Side-chain replacements in an antibody Fv against a DUF995 domain-containing protein

The target is a DUF995 domain-containing protein: MFRFAMMAVLMPAMAGAVDWQWADGPAISAALRDQSLIYDNATQSFFASGRTVYDAGEASWGYWAVRGDQYCSQWPPSDGWDCYDVMVKPGKIRFIGVDGSMTDGMVIE

The starting Fv, with VH and VL each numbered sequentially: VH: QVQLVQSGAEVKKPGASVKVSCKAFGYTFTDYAIHWVRQAPGQGLEWVGWILADSGKTRYAQKFQGRVTMTRDTSISTAYMELSRLRSDDTAVYYCARFLDDPDISALLYWGQGTMVTVSS VL: DIQMTQSPSSVSASVGDRVTIACQASQSVSDKLNWYQQRPGKAPQLLIYKVSKLQSGVPSRFSGSGSGTDFTLTINSLQPEDFATYYCQQMYDSPVTFGGGTKLEIK

All structures and binding effects described here come from computation, not from measurement.

1. Problem: Would the VH R59A variant be preferred over the starting design, our first reference, for engaging the target? Solution: No, the reference is predicted to bind far better. VH R59 in CDR-H2 forms a salt bridge with target D85, whereas alanine makes no lasting contact. VH K57 takes over the bridge, and VH W50 shifts its packing from target I96 to V98, but this rearrangement appears to be a poor substitute. The arginine stays.

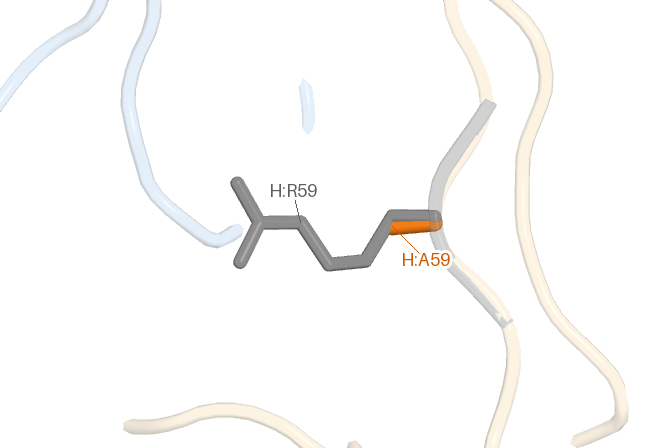
VH R59A, with the old binder laid onto the new pose, the old side chain gray and the new one orange; target residues, blue in close-ups, are too distant to appear here. In every panel, a dashed line is a polar contact in that particular model; only those that persist from model to model count as bonds in the text.

2. Problem: Can you tell whether VH F99I damages the interface? Solution: No damage is predicted; binding likely benefits. In CDR-H3, phenylalanine lies against target D99, G100 and S101, and isoleucine keeps the contacts on either side while giving up the glycine. A smaller, branched side chain may fit this stretch more comfortably than a ring, though the contacts alone do not explain the gain. This variant becomes the reference.

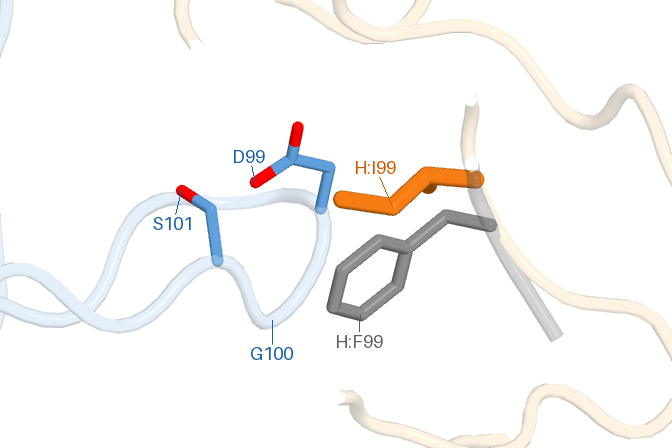
VH F99I beside target D99, G100 and S101.

3. Problem: Does VL Y92R impair binding to the target? Solution: No; predicted binding is left about the same. The CDR-L3 tyrosine hydrogen-bonds to the backbone of target W81. Arginine does so too and adds a salt bridge with target D82. The cost of drawing both charges out of water may cancel what their pairing earns. The reference keeps its tyrosine.

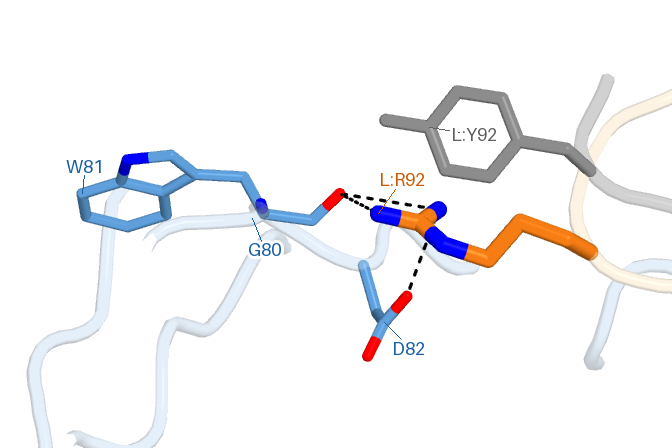
VL Y92R beside target G80, W81 and D82.

4. Problem: Would a variant with VH L52A and VH I99H be preferred over the reference? Solution: No, the reference is expected to bind far better. VH L52 rests on target I96, G100 and M102, and alanine holds on to none of them. Histidine still meets target D99 and S101, but VH S106 loses its hydrogen bond to that aspartate. Lost nonpolar packing is a plausible cause, although the two replacements cannot be judged separately. Neither is kept.

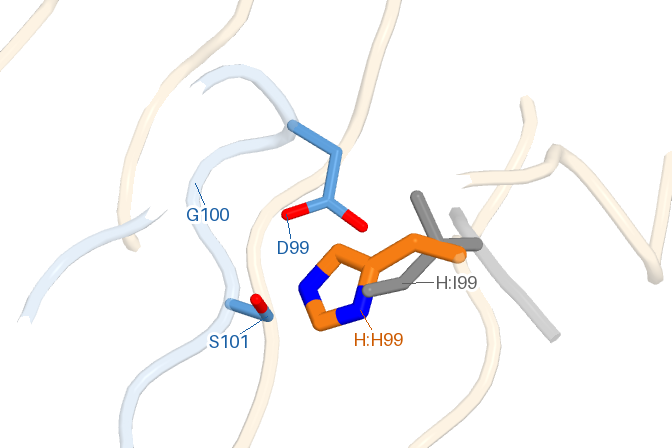
VH I99H beside target D99, G100 and S101.

5. Problem: Can you tell whether VH D54G with VH I99Y damages the interface? Solution: Yes, predicted binding suffers. Glycine removes the salt bridge between VH D54 and target R94. Tyrosine lies against target D99, G100 and S101, as the less favored phenylalanine does in the starting design. The missing charge, the returning ring or both could be responsible, and the reference stands.

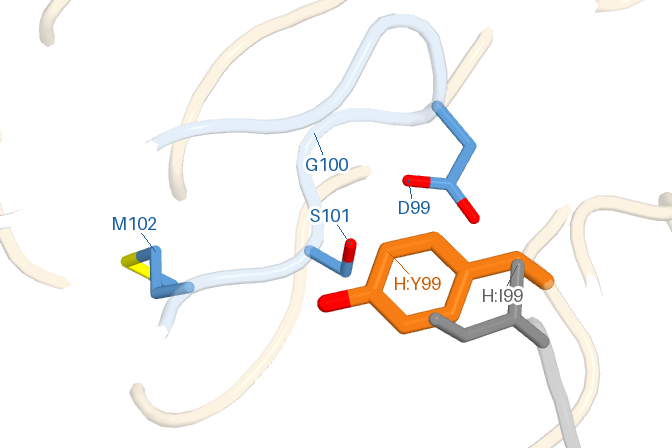
VH I99Y beside target D99, G100, S101 and M102.

6. Problem: Does VH T30I impair binding? Solution: No; modelled binding is left intact. Threonine at this CDR-H1 position only grazes target M102, and isoleucine does no more. A more hydrophobic side chain presumably earns little when so little of it meets the target. The replacement is not carried forward.

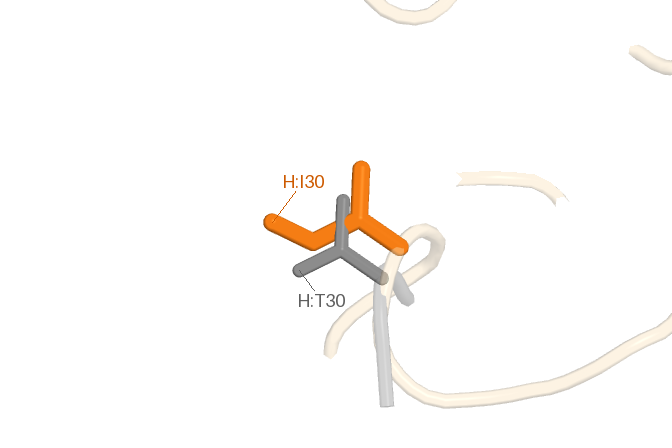
VH T30I, with no target residue near enough to be drawn.

7. Problem: Would the VH Y32F variant engage the target better than the reference? Solution: No; neither is predicted to have the advantage. With or without its hydroxyl, the ring makes only glancing contact with target M102, which suggests that the hydroxyl adds little. Elsewhere, VH K57 loses its packing against target M87 at no evident cost. The reference is unchanged.

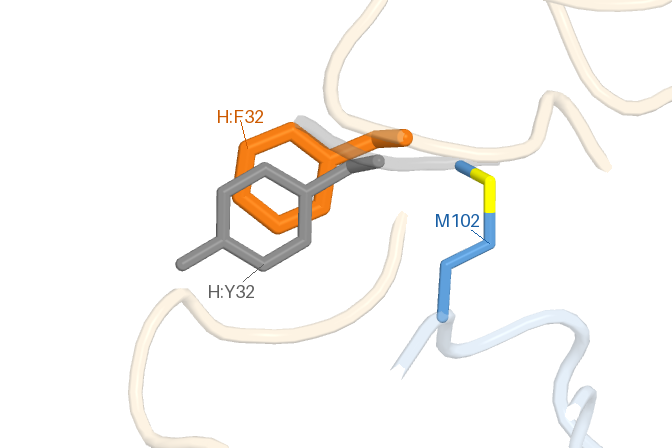
VH Y32F beside target M102.

8. Problem: Would you say that VL S94Y damages the interface? Solution: No, it is predicted to benefit binding. Serine in CDR-L3 scarcely reaches target V98. Tyrosine settles against that valine and hydrogen-bonds to target D85 and the backbone of target G97. The likely advantage is that one long side chain supplies both a ring for the nonpolar surface and a hydroxyl for the polar groups nearby. This variant, which retains VH F99I, becomes the reference.

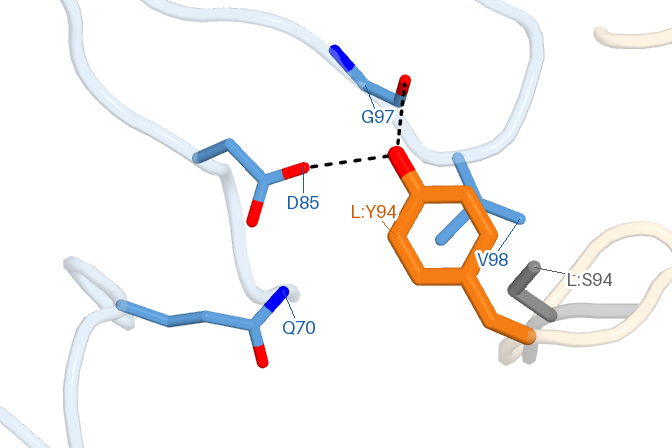
VL S94Y beside target Q70, D85, G97 and V98.

9. Problem: Does VL M91K impair binding to the target? Solution: Yes, computed binding is impaired. Methionine sits against target D99, and lysine keeps that contact while adding a salt bridge to it. VH W50 also gains contact with the same aspartate, so the contacts do not account for the decline. Perhaps burying a charged amine here costs more than the bridge returns. Methionine stays.

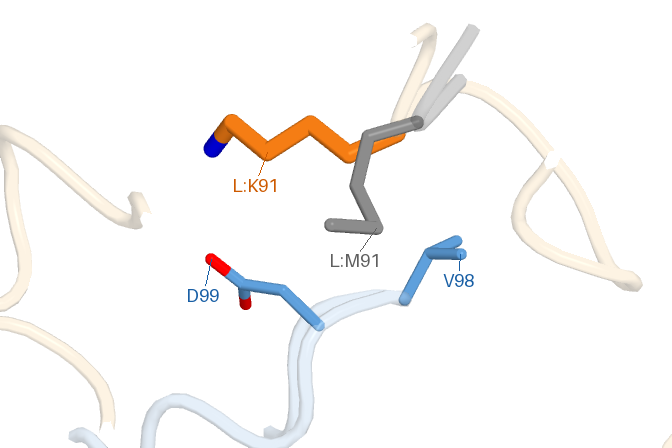
VL M91K beside target V98 and D99.

10. Problem: Would a variant with VL M91S and VL D93V be preferred over the reference? Solution: No, the reference is predicted to bind better. Serine gives up the methionine's packing against target D99 and only brushes target V98, while VL Y94 loses its hydrogen bond to the target G97 backbone. VL position 93 stays at the fringe of target V98 with either side chain. This points toward the shortened VL position 91 without isolating it. Both replacements are set aside.

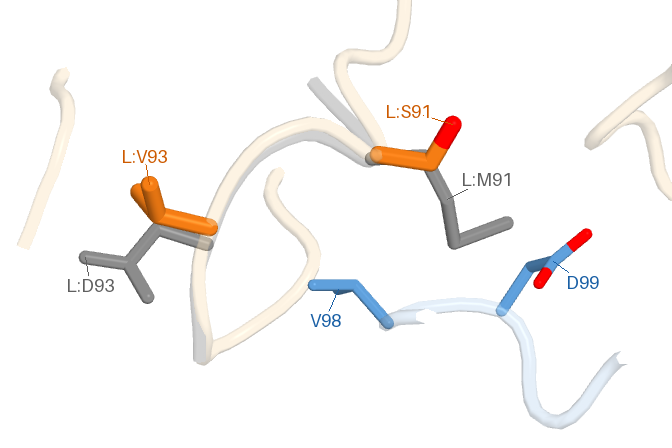
VL M91S and VL D93V beside target V98 and D99.

11. Problem: Can you tell whether VL D93N damages the interface? Solution: Binding is expected to hold about level. Aspartate and asparagine are similar in shape, and each makes only marginal contact with target V98. The negative charge therefore seems to matter little at this position. The reference keeps its aspartate.

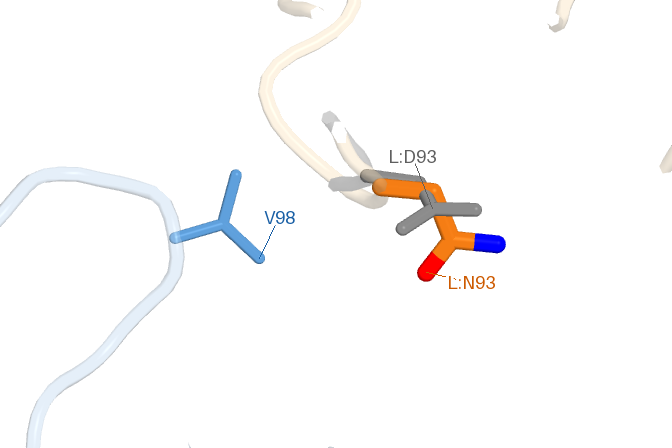
VL D93N beside target V98.

12. Problem: Does VH S106R impair binding? Solution: No; predicted binding is essentially unchanged. This CDR-H3 serine both touches and hydrogen-bonds to target D99. Arginine keeps the contact but loses the hydrogen bond, and no salt bridge takes its place. A general attraction to the acidic surroundings might offset the loss, or the bond may be worth little. Serine is retained.

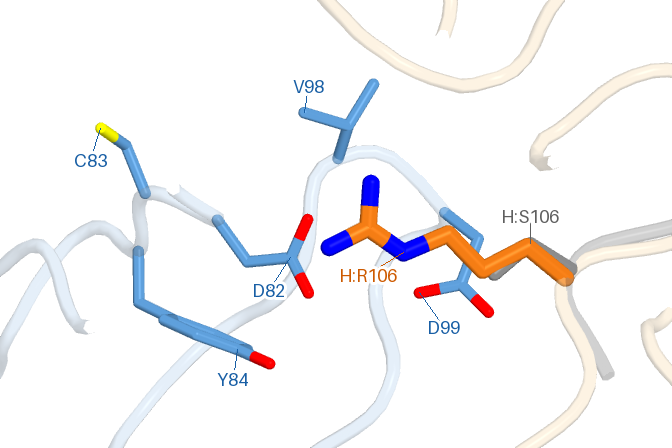
VH S106R beside target D82, C83, Y84, V98 and D99.

13. Problem: Would a variant with VH D31P and VH L52Y be favored for engaging the target? Solution: No, the reference is modelled to bind far better. Proline loses the aspartate's faint contact with target M102. Tyrosine keeps the leucine's contact with that methionine but not with target I96 or G100, and the salt bridge from VH D54 to target R94 disappears. The ring may be too bulky for the leucine's place, though proline could also disturb CDR-H1. Neither replacement goes forward.

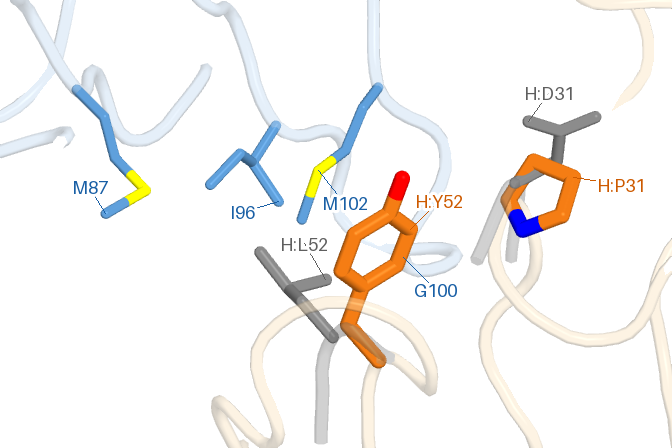
VH L52Y and VH D31P beside target M87, I96, G100 and M102.

14. Problem: Would you expect VH I105V to damage the interface? Solution: No, computed binding holds. Isoleucine only skims target D99, as does valine, which is one carbon smaller. The trimmed carbon apparently does little for the interface. With nothing gained, the reference remains as it is.

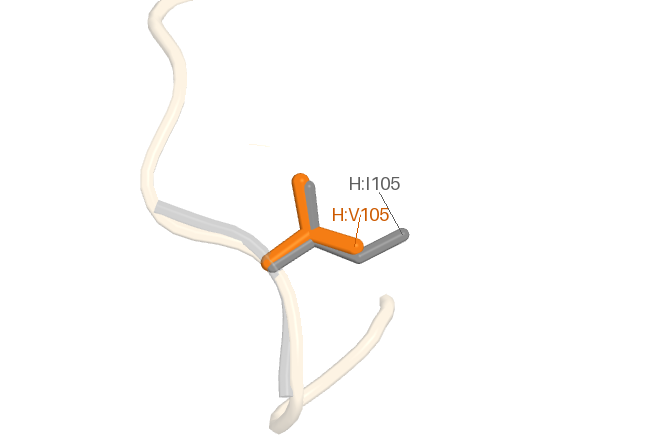
VH I105V, with no target residue close enough to appear.

15. Problem: Do VH Y32L and VL M91N together impair binding? Solution: Yes, binding is predicted to weaken. Leucine loses the tyrosine's light touch on target M102. Asparagine still lies against target D99, which VH W50 now also contacts. However, VL K32 loses its salt bridge with target D82, and VL Y94 its hydrogen bond to the target G97 backbone. The result fits a preference for methionine over polar side chains at VL position 91, but the VH replacement may contribute. The reference stands.

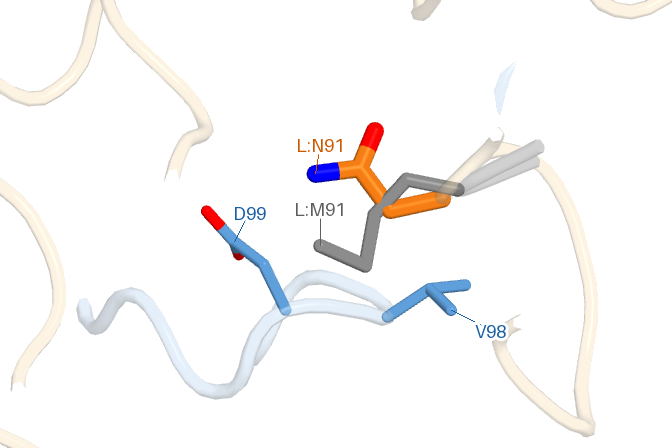
VL M91N beside target V98 and D99.

16. Problem: Would a variant with VH A33F and VL Y92F be preferred over the reference? Solution: No, its predicted binding is far worse. The variant cannot be placed reliably on the target, so only the old contacts can guide us. VH A33 sits against target G100, where a phenyl ring may well not fit. VL Y92 hydrogen-bonds to the target W81 backbone, a bond that could be affected by removing its hydroxyl. Crowding is a reasonable guess, but neither replacement is tested alone, and neither is kept.

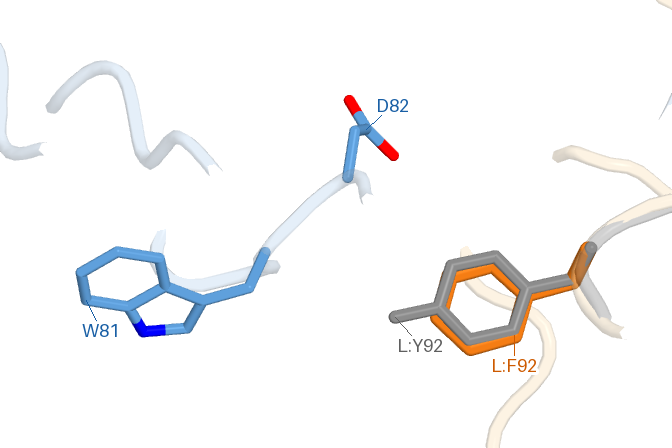
VL Y92F beside target W81 and D82, with the variant laid onto the reference's pose.

17. Problem: Can you tell whether VH W50M damages the interface? Solution: Yes, modelled binding suffers. Tryptophan covers target I96 and G100 and hydrogen-bonds to the backbone of target V98, while methionine keeps only the glycine contact. Further off, VH L52 leaves target M102, VL K32 loses its bridge to target D82, and VL Y94 loses its bond to target G97. The rigid indole, with its hydrogen-bond donor, seems to help seat both chains. Tryptophan stays.

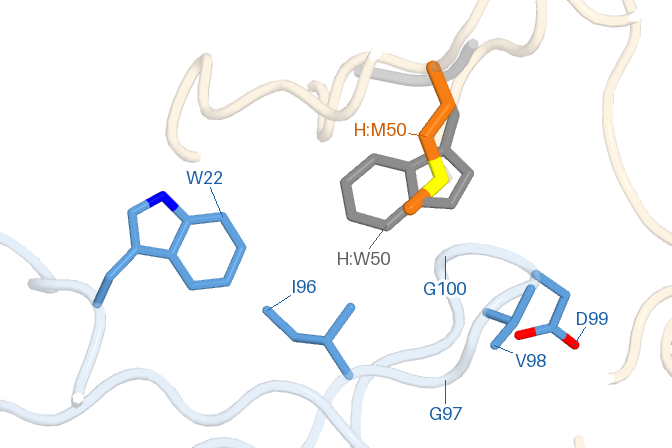
VH W50M beside target W22 and the stretch from I96 to G100.

18. Problem: Do VH S55V and VH K57A together impair binding? Solution: No, they improve predicted binding. Serine hardly reaches target W20 and M87, whereas valine nestles against both. Alanine preserves the lysine's contacts with target W22 and M87, and VH D54 gains contact with target M102. Compact nonpolar side chains plausibly suit this patch of tryptophan and methionine, though the credit belongs to the pair. This variant becomes the reference.

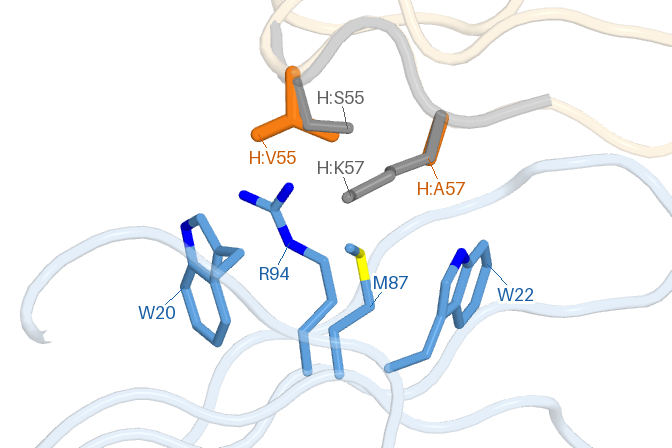
VH S55V and VH K57A beside target W20, W22, M87 and R94.

The best design overall carries VH S55V, VH K57A, VH F99I and VL S94Y, and is predicted to bind far better than the start, with a confidently modelled interface. Its sequence is: VH: QVQLVQSGAEVKKPGASVKVSCKAFGYTFTDYAIHWVRQAPGQGLEWVGWILADVGATRYAQKFQGRVTMTRDTSISTAYMELSRLRSDDTAVYYCARILDDPDISALLYWGQGTMVTVSS VL: DIQMTQSPSSVSASVGDRVTIACQASQSVSDKLNWYQQRPGKAPQLLIYKVSKLQSGVPSRFSGSGSGTDFTLTINSLQPEDFATYYCQQMYDYPVTFGGGTKLEIK

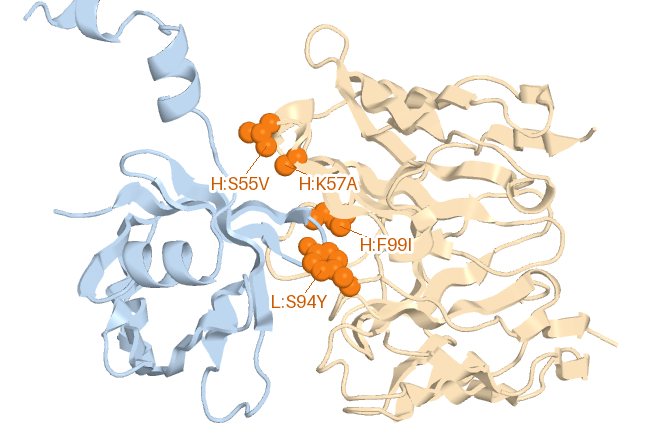
The whole final complex, with the target pale blue, the binder pale orange and the side chains that differ from the start shown as orange spheres.

What, then, does this target want from a binder? The predictions favor closely fitted, mostly nonpolar side chains around target residues I96 to M102: tryptophan at VH 50, isoleucine over phenylalanine at VH 99, and methionine at VL 91. Paired replacements also suggest keeping leucine at VH 52 and a small alanine at VH 33, and offering valine and alanine at VH 55 and 57 to target W20, W22 and M87.

Among the polar contacts, the predictions favor arginine at VH 59 and tyrosine at VL 94, both engaging target D85. The best design also pairs VH D54 with target R94 and VL K32 with target D82, and has hydrogen bonds from VH H35 and VH S106 to target D99 and from VL Y92 to target W81.

The predictions argue against trimming VH R59 or VH W50 and against polar or charged side chains at VL 91. Less certainly, they disfavor bulk at VH 33, a much smaller or larger residue at VH 52, and loss of the acid at VH 54. Modest changes at VH 30, 32 and 105 or VL 93 make little computed difference, and a new salt bridge does not by itself promise better predicted binding.